# Side-chain replacements in a minibinder for a Pseudomonadota oxidoreductase

The target is an oxidoreductase from Pseudomonadota, probably involved in sulfite reduction.

Target sequence: MKIIAAHEHQPSPAGQKVIELPNDANPFELDLAGVDRIDLQFPKFTDGRAFSQARLLRGRLKFAGELRATGDVLIDQLVQMARCGFDVAVLREGVDMADAQRQFDRFKAFYQGDVTHPLPHFREAA

Starting binder sequence: RSEEEIDEIYDFFFWNYYYKAVGGESGLTEDQKNYLIKVFKLSKKELEIYQKAFEEWWRKYFQ

The predicted pose of the binder on its target:
């Protein structure tokens, strides 16, 4: 996953078909034909609906284009965004990109050392 | 529902509960519940069942 500064983000890049996907939109209703990029919205970092949208786009809908995280993106969310299949995360204005890159690399190493994460237990109850 | 869809539903609960806890909040908003109903076609009864099961797991691992 690539991390870019807010000023590097172009909402309407020349020659690309981009969907701006609000976090309340149903991904199953999208027309993905010819789409190059989907920008998923994080209006508040406490709202995880866009993680679900990314999971569905990659896992169920097999979208092969770019998934981009935009809005209220925190440094501590970057590892989870990479795991959900985001290709690019756009940092908020005022966030130091070099610092965000260092923290992302540190968090990634930390999660690689924690192989006992407990997620599987509630899947067994289903 | 398939195992894949059940996993997707519980991952939704996880992402929303985890980042709400980071922000000092708990539970799901009405907008987040409406997403589950619309996208996964959950009934309100199913939503309650999934939420109760998830919260039981959440208390065990994140208290």
């Amino acid at each position: 996953m690539k991390i870019i500064a807010a000023h590097e983000h172009q909402p309407s890049p020349a020659g690309q078909k981009v969907i701006e996907l609000p976090n309340d939109a149903n991904p199953f209703e999208l027309d993905l034909a010819g789409v190059d990029r989907i920008d998923l919205q994080f209006p508040k970092f406490t709202d995880g609906r866009a993680f679900s949208q990314a999971r569905l786009l990659r896992g169920r809908l097999k979208f092969a284009g770019e998934l981009r995280a935009t809005g209220d993106v925190l440094i501590d969310q970057l590892v989870q965004m990479a795991r959900c299949g985001f290709d690019v995360a756009v940092l908020r204005e005022g966030v130091d990109m070099a610092d965000a890159q260092r923290q992302f690399d540190r968090f990634k190493a930390f999660y690689q050392g924690d192989v006992t994460h407990p997620l599987p237990h509630f899947r067994e109850a289903a | 529902r398939s195992e894949e869809e059940i996993d997707e539903i519980y991952d939704f609960f996880f992402w929303n509960y985890y980042y709400k806890a980071v922000g000092g909040e708990s539970g799901l908003t009405e907008d987040q519940k409406n997403y589950l109903i619309k996208v996964f076609k959950l009934s309100k009864k199913e939503l309650e069942i999934y939420q109760k099961a998830f919260e039981e797991w959440w208390r065990k691992y994140f208290q």

All structures and binding outcomes here come from computation, not from experiment.

## The two contact helices

What happens with Asp7→Lys, at a position in the binder's first helix that forms a salt bridge with target Arg123? Predicted binding is essentially unchanged from the baseline, meaning the best design so far, here the starting binder. Lys7 loses the bridge and sits near the like charge of target Arg55, so this ion pair seems dispensable. Asp7 stays, since replacements are carried forward only when a mutant ranks higher.

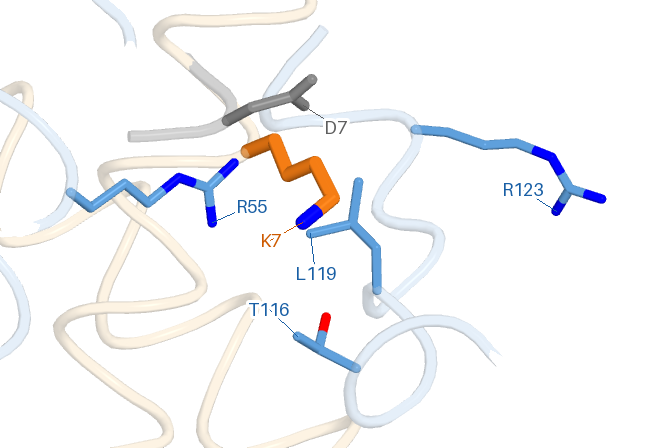
Asp7→Lys, with the old side chain in gray, the new one in orange, and target residues including Arg55 and Arg123 in blue. Each close-up shows one of several predicted models, with close polar atoms joined by dashes; the description keeps to bonds found in a majority of the models.

In the second helix, binder Tyr35 lies against target Arg49, Ser52 and Gln53, hydrogen bonding to Ser52 and the Gln53 backbone. How does Tyr35→Phe fare? It ranks about level with the baseline. Phe35 loses both hydrogen bonds but still meets Arg49 and Gln53, suggesting that the hydroxyl adds little.

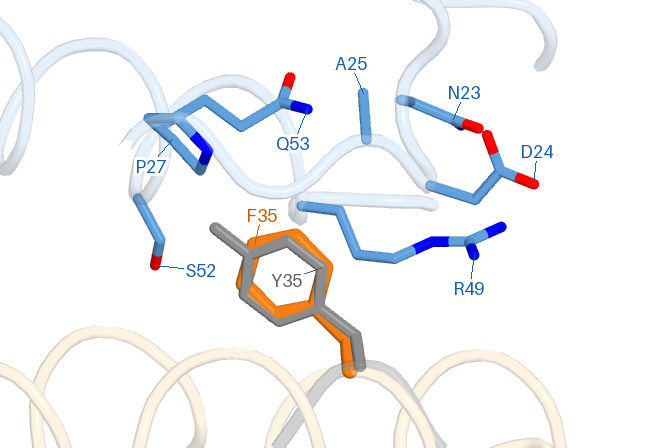
Tyr35→Phe beside target Arg49, Ser52 and Gln53.

What does Gly23→Phe do where the binder only grazes target Phe45 and Thr46? Predicted binding stays about the same. The new ring rests on both residues, while binder Val22 loses its contact with Phe45, so one contact may simply be traded for another.

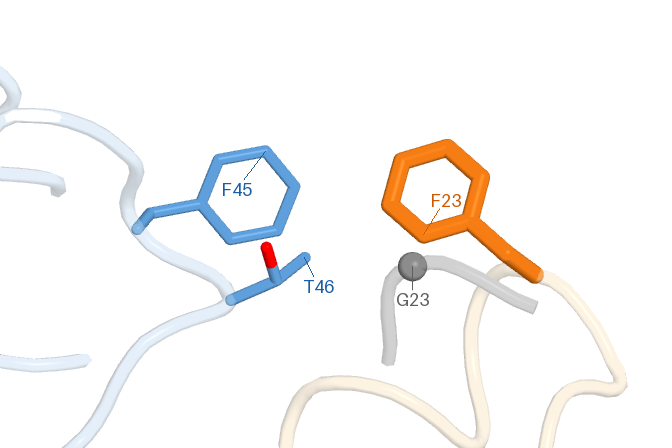
Gly23→Phe with target Phe45 and Thr46.

Binder Trp15 spreads across target Phe51, Ser52, Arg55, Gln80 and Cys84. What follows from Trp15→His? The mutant ranks higher and becomes the baseline. His15 keeps contact with Phe51 and Gln80 and forms hydrogen bonds to target Gln80 and Arg83. A smaller ring with two polar nitrogens probably suits this partly polar patch better than the bulky indole.

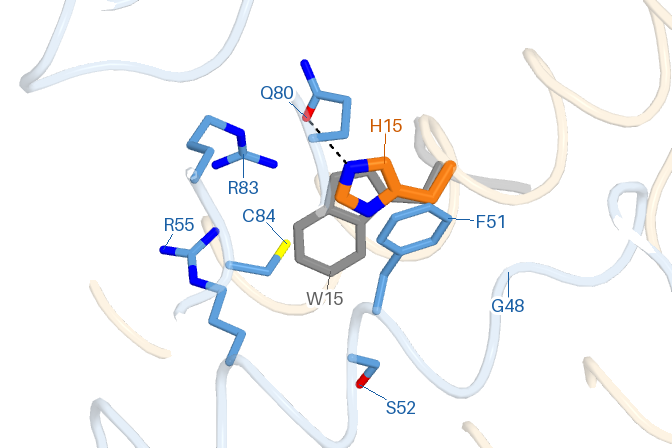
Trp15→His among target Phe51, Arg55, Gln80, Arg83 and Cys84.

How does Tyr19→Ala affect the binder, whose tyrosine leans on target Phe51 and Gln77? The ranking hardly moves. Ala19 touches target Thr46 instead, and binder Asn16 gains a hydrogen bond to the backbone of target Arg49. Such adjustments may offset the missing ring.

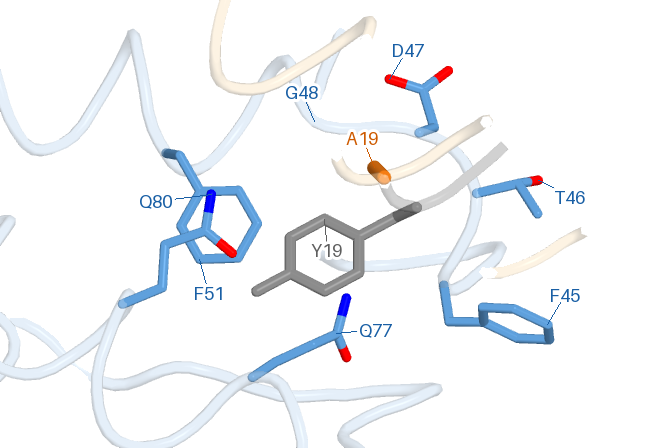
Tyr19→Ala near target Thr46, Phe51 and Gln77.

Binder Glu8 contacts target Arg55 and Leu56 and forms a salt bridge with Arg60, while binder Gln32 rests on target Arg49. What is the effect of Glu8→His + Gln32→Trp? Predicted binding is greatly reduced. Both new side chains keep the same neighbors, but the salt bridge is gone. Losing an acid between two arginines is a plausible cause, although the bulk of Trp32 could also be responsible.

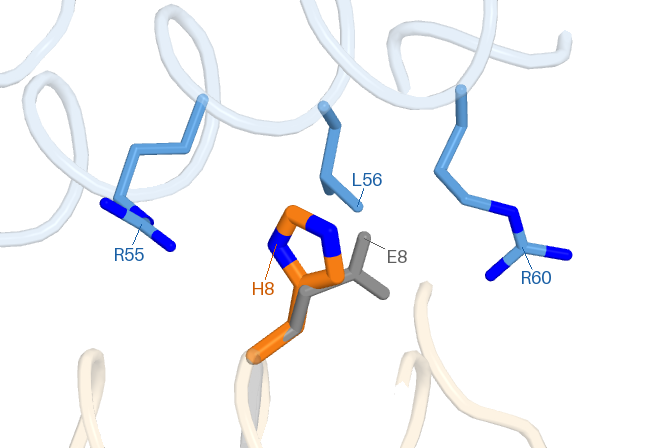
Glu8→His with target Arg55, Leu56 and Arg60.

What about Asp31→Trp, where the binder just brushes target Arg49? This mutant ranks far lower. It cannot be placed on the target with confidence, so its contacts are unknown. The large ring may not fit, or the acid may be useful near the arginine.

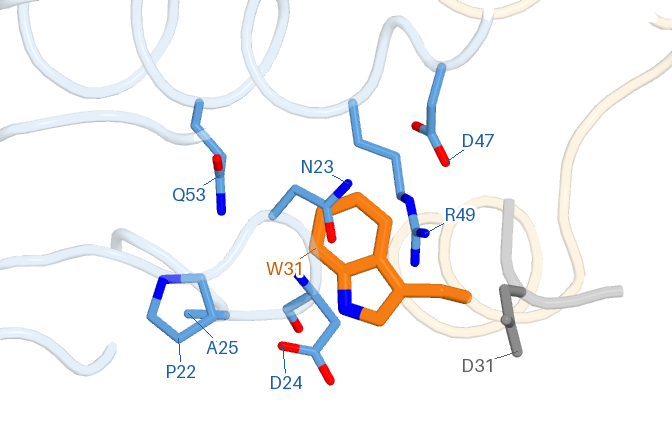
Asp31→Trp, overlaid on the baseline's pose, near target Asp24, Asp47, Arg49 and Gln53.

## The rim and the binder's third helix

Binder Lys38 donates a hydrogen bond to the backbone of target Asp24. Does Lys38→Ser make a difference? Predicted binding is about unchanged. Ser38 loses that bond and only skims target Asn26. A bond from a flexible lysine may be worth little when water can take its place.

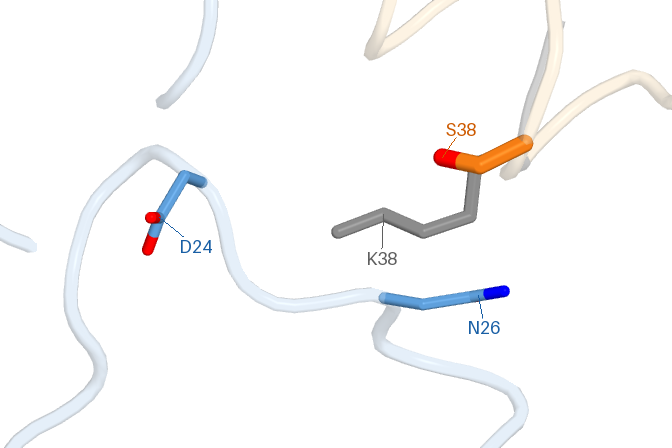
Lys38→Ser beside target Asp24 and Asn26.

Binder Glu4 lies against target Arg60, and binder Phe12 against target Arg49 and Ser52. Where does Glu4→Lys + Phe12→Met rank? It comes out lower than the baseline. Lys4 hydrogen bonds to the backbone of target Gly59 but brings positive charge close to Arg60, while Met12 keeps the ring's partners. Either repulsion or the loss of a flat aromatic surface could explain the drop.

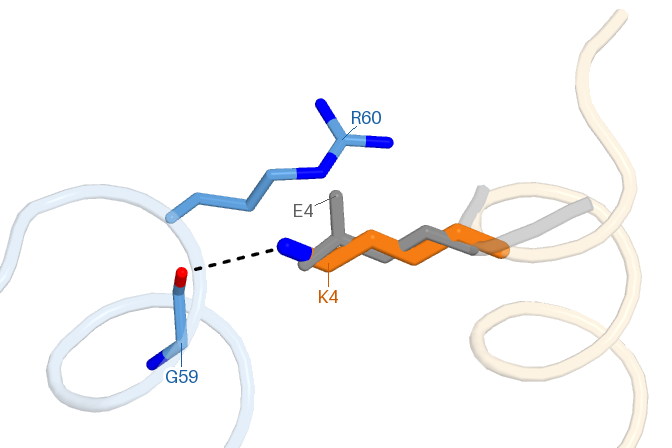
Glu4→Lys with target Gly59 and Arg60.

In a binder loop, Glu25 makes glancing contact with target Thr46. What comes of Glu25→Asp? The mutant roughly ties with the baseline. Asp25 has no lasting target contact, and binder Lys20 also leaves Thr46. The charge is preserved, and these contacts appear to cost little when lost.

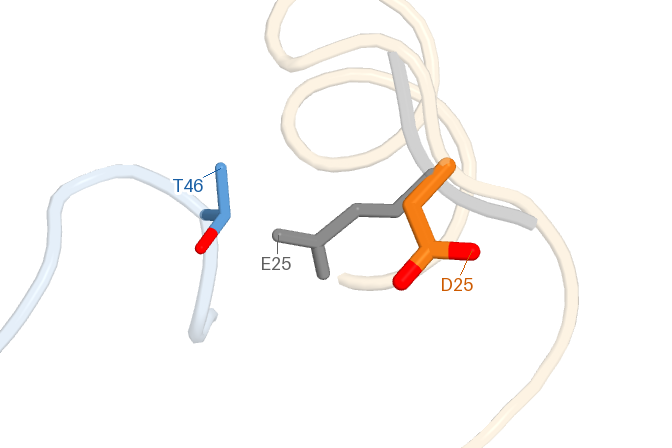
Glu25→Asp near target Thr46.

What does Glu56→Lys + Phe62→Asn do in the binder's third helix, where neither residue consistently touches the target? Predicted binding is improved, and both replacements join His15 in the baseline. The new residues also lack stable target contacts, though binder Tyr19 gains one with target Thr46. Direct contacts do not explain the gain, and neither replacement can be credited alone.

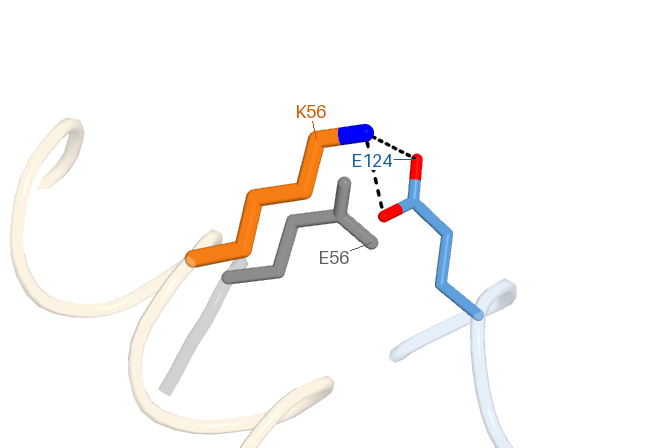
Glu56→Lys with target Glu124.

How does this baseline respond to Glu25→Gln, at the loop position that grazes target Thr46? Predicted binding is reduced. Gln25 holds no steady contact, and binder Tyr19 loses its contacts with target Thr46 and Phe51 and its hydrogen bond to the Asp76 backbone. Since aspartate is tolerated on the earlier baseline, negative charge here may help indirectly.

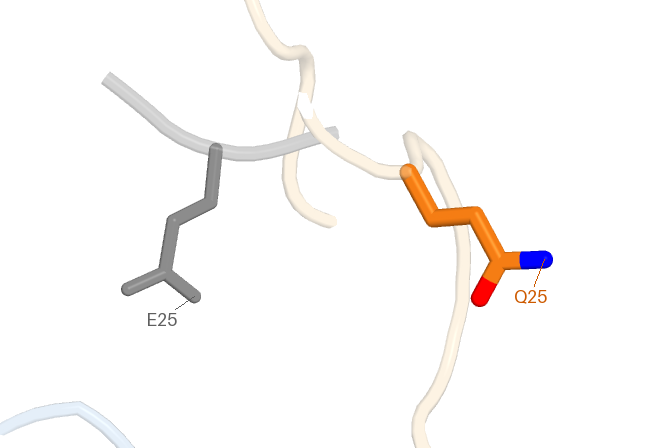
Glu25→Gln, with the baseline binder overlaid on the new pose and no target residue near enough to draw.

Binder Glu4 now forms a salt bridge with target Arg60. What happens with Glu4→Thr? The ranking holds about steady. Thr4 scarcely reaches target Arg55 and Arg60, so the bridge seems optional. This suggests that losing the acid is not by itself why Glu4→Lys + Phe12→Met ranks lower.

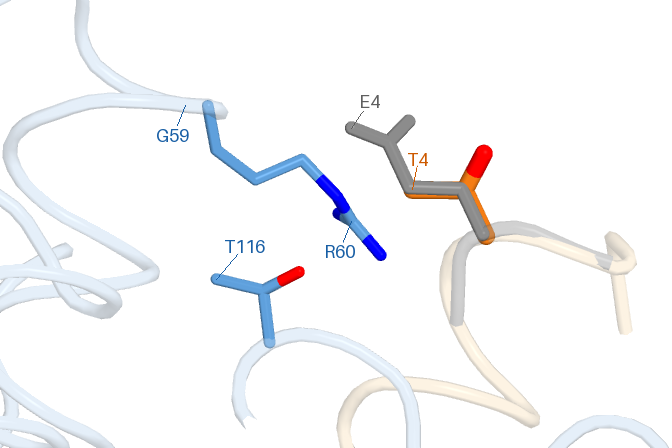
Glu4→Thr near target Gly59, Arg60 and Thr116.

Does Ile49→Lys matter, at a third-helix position with no regular target contact? It leaves predicted binding much as it is. Lys49 does not engage the target either, which probably explains the tolerance.

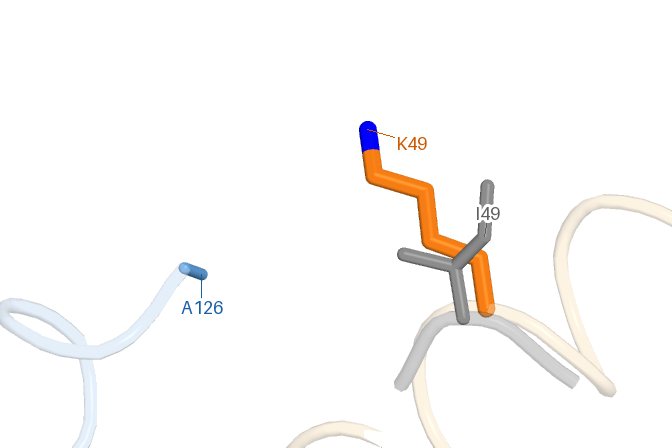
Ile49→Lys with target Ala126.

## Around target Thr46, Phe51 and Ser52

Binder Lys20 rests against target Thr46. What is the result of Lys20→Arg? The mutant ranks higher, and Arg20 enters the baseline. It touches the same threonine, so no new partner accounts for the gain. Its broad, flat guanidinium group may cover this target loop better while keeping the positive charge.

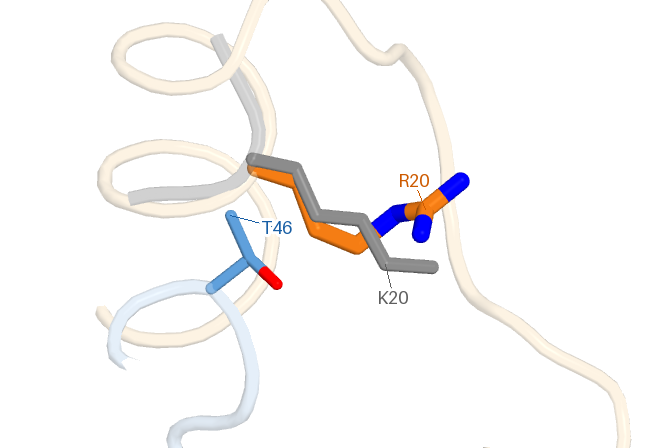
Lys20→Arg beside target Thr46.

Binder Tyr19 now contacts target Thr46, Phe51, Asp76, Gln77 and Gln80, with a hydrogen bond to the Asp76 backbone. How does Tyr19→Phe compare? Predicted binding is effectively unchanged. Phe19 retains all these neighbors without the hydrogen bond, so the hydroxyl appears unnecessary.

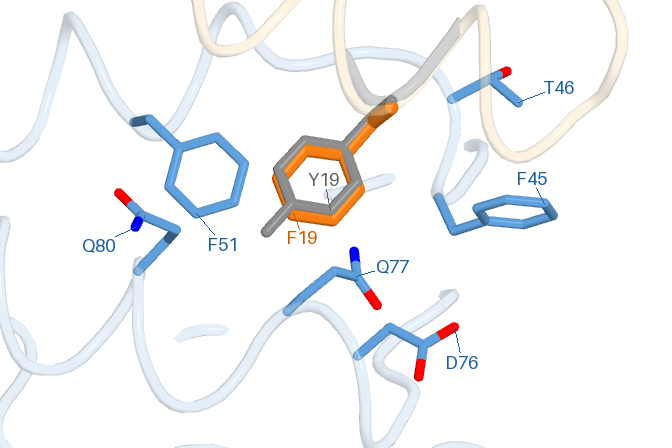
Tyr19→Phe among target Thr46, Phe51, Asp76, Gln77 and Gln80.

What does Tyr35→Trp do where the binder's tyrosine touches target Arg49 and hydrogen bonds to Ser52 and the Gln53 backbone? The two designs rank about equally. Trp35 still covers those residues, reaches target Asp24, and swaps the old hydrogen bonds for one to the backbone of target Ala25. Binder Lys38 loses its bond to Asp24 and binder Phe12 leaves Ser52, so gains and losses may cancel.

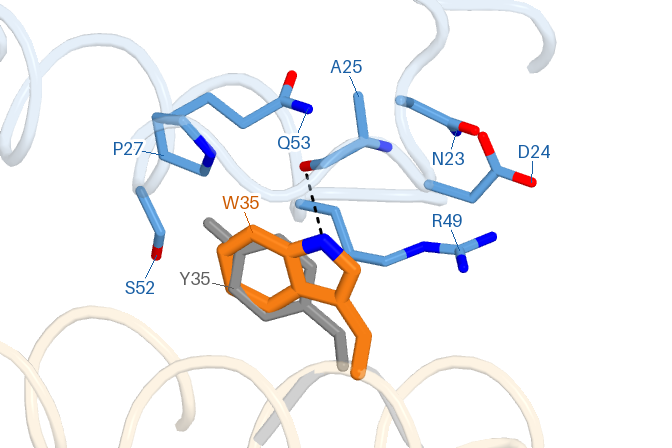
Tyr35→Trp with target Asp24, Ala25, Arg49, Ser52 and Gln53.

Binder Val22 sits against target Phe45. Does Val22→Met change the ranking? It stays about where it is. Met22 keeps that contact and extends to target Asp76, but a nonpolar side chain probably gains little from meeting a charged residue.

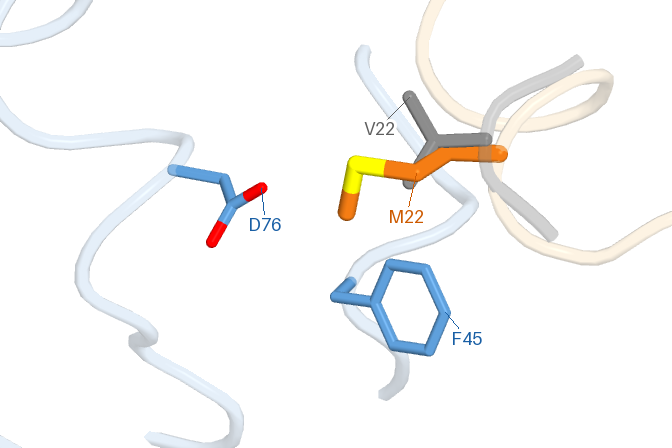
Val22→Met beside target Phe45 and Asp76.

What follows from Tyr19→Lys, where the binder's ring lies among target Thr46, Phe51, Asp76, Gln77 and Gln80? Predicted binding is sharply reduced. Lys19 keeps only Thr46 and Phe51, while binder Arg20 leaves Thr46 and binder Tyr35 loses its hold on target Ser52. Because alanine is tolerated on an earlier baseline, placing a charge against Phe51 is a likelier cause than removing the ring alone.

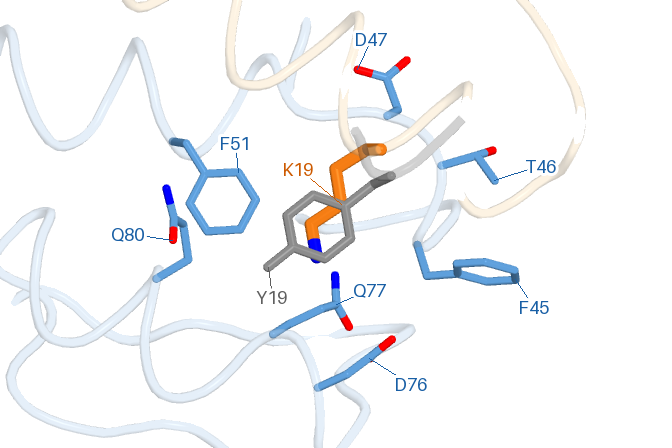
Tyr19→Lys among target Thr46, Phe51, Asp76, Gln77 and Gln80.

## The interface as a whole

The best design carries Trp15→His + Lys20→Arg + Glu56→Lys + Phe62→Asn. It ranks far higher than the starting binder, and its interface is predicted with confidence.

Final binder sequence: RSEEEIDEIYDFFFHNYYYRAVGGESGLTEDQKNYLIKVFKLSKKELEIYQKAFEKWWRKYNQ

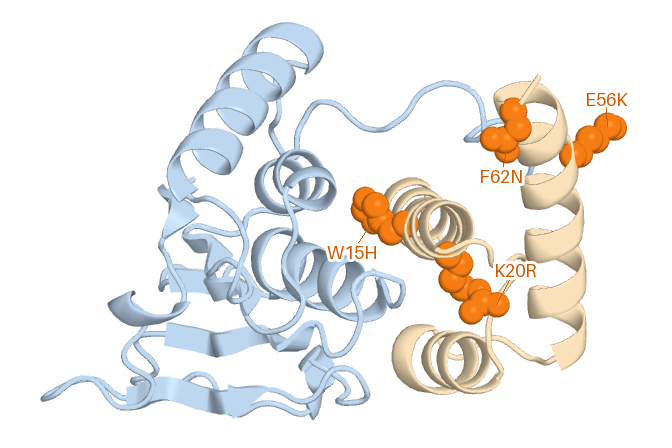
The final complex, with the target in pale blue, the binder in pale orange, and side chains that differ from the start as orange spheres.

The binder's first helix carries most of the modelled interface. Here the predictions favor histidine over tryptophan at position 15, against target Phe51 and Gln80, and arginine over lysine at 20, against target Thr46. They also favor an uncharged side chain at binder position 19. Binder Asp7, Glu8 and Asp11 supply acids to target Arg55, Arg60 and Arg123, although Asp7 appears replaceable and Asp11 is never varied.

On the second helix, tyrosine, phenylalanine and tryptophan serve about equally at binder position 35. Binder Phe14, Val39, Phe40 and Trp57 meet nonpolar target residues, but their importance is untested. Away from the main contacts, the predictions favor an acid at binder position 25 and the pair Lys56 and Asn62.

The binder replacements they disfavor are Tyr19→Lys, Asp31→Trp and Glu25→Gln, along with the combinations Glu8→His + Gln32→Trp and Glu4→Lys + Phe12→Met. Larger side chains at positions 22, 23 and 35 reach more of the target without improving predicted binding, so matching the local charge and polarity seems more useful than adding bulk.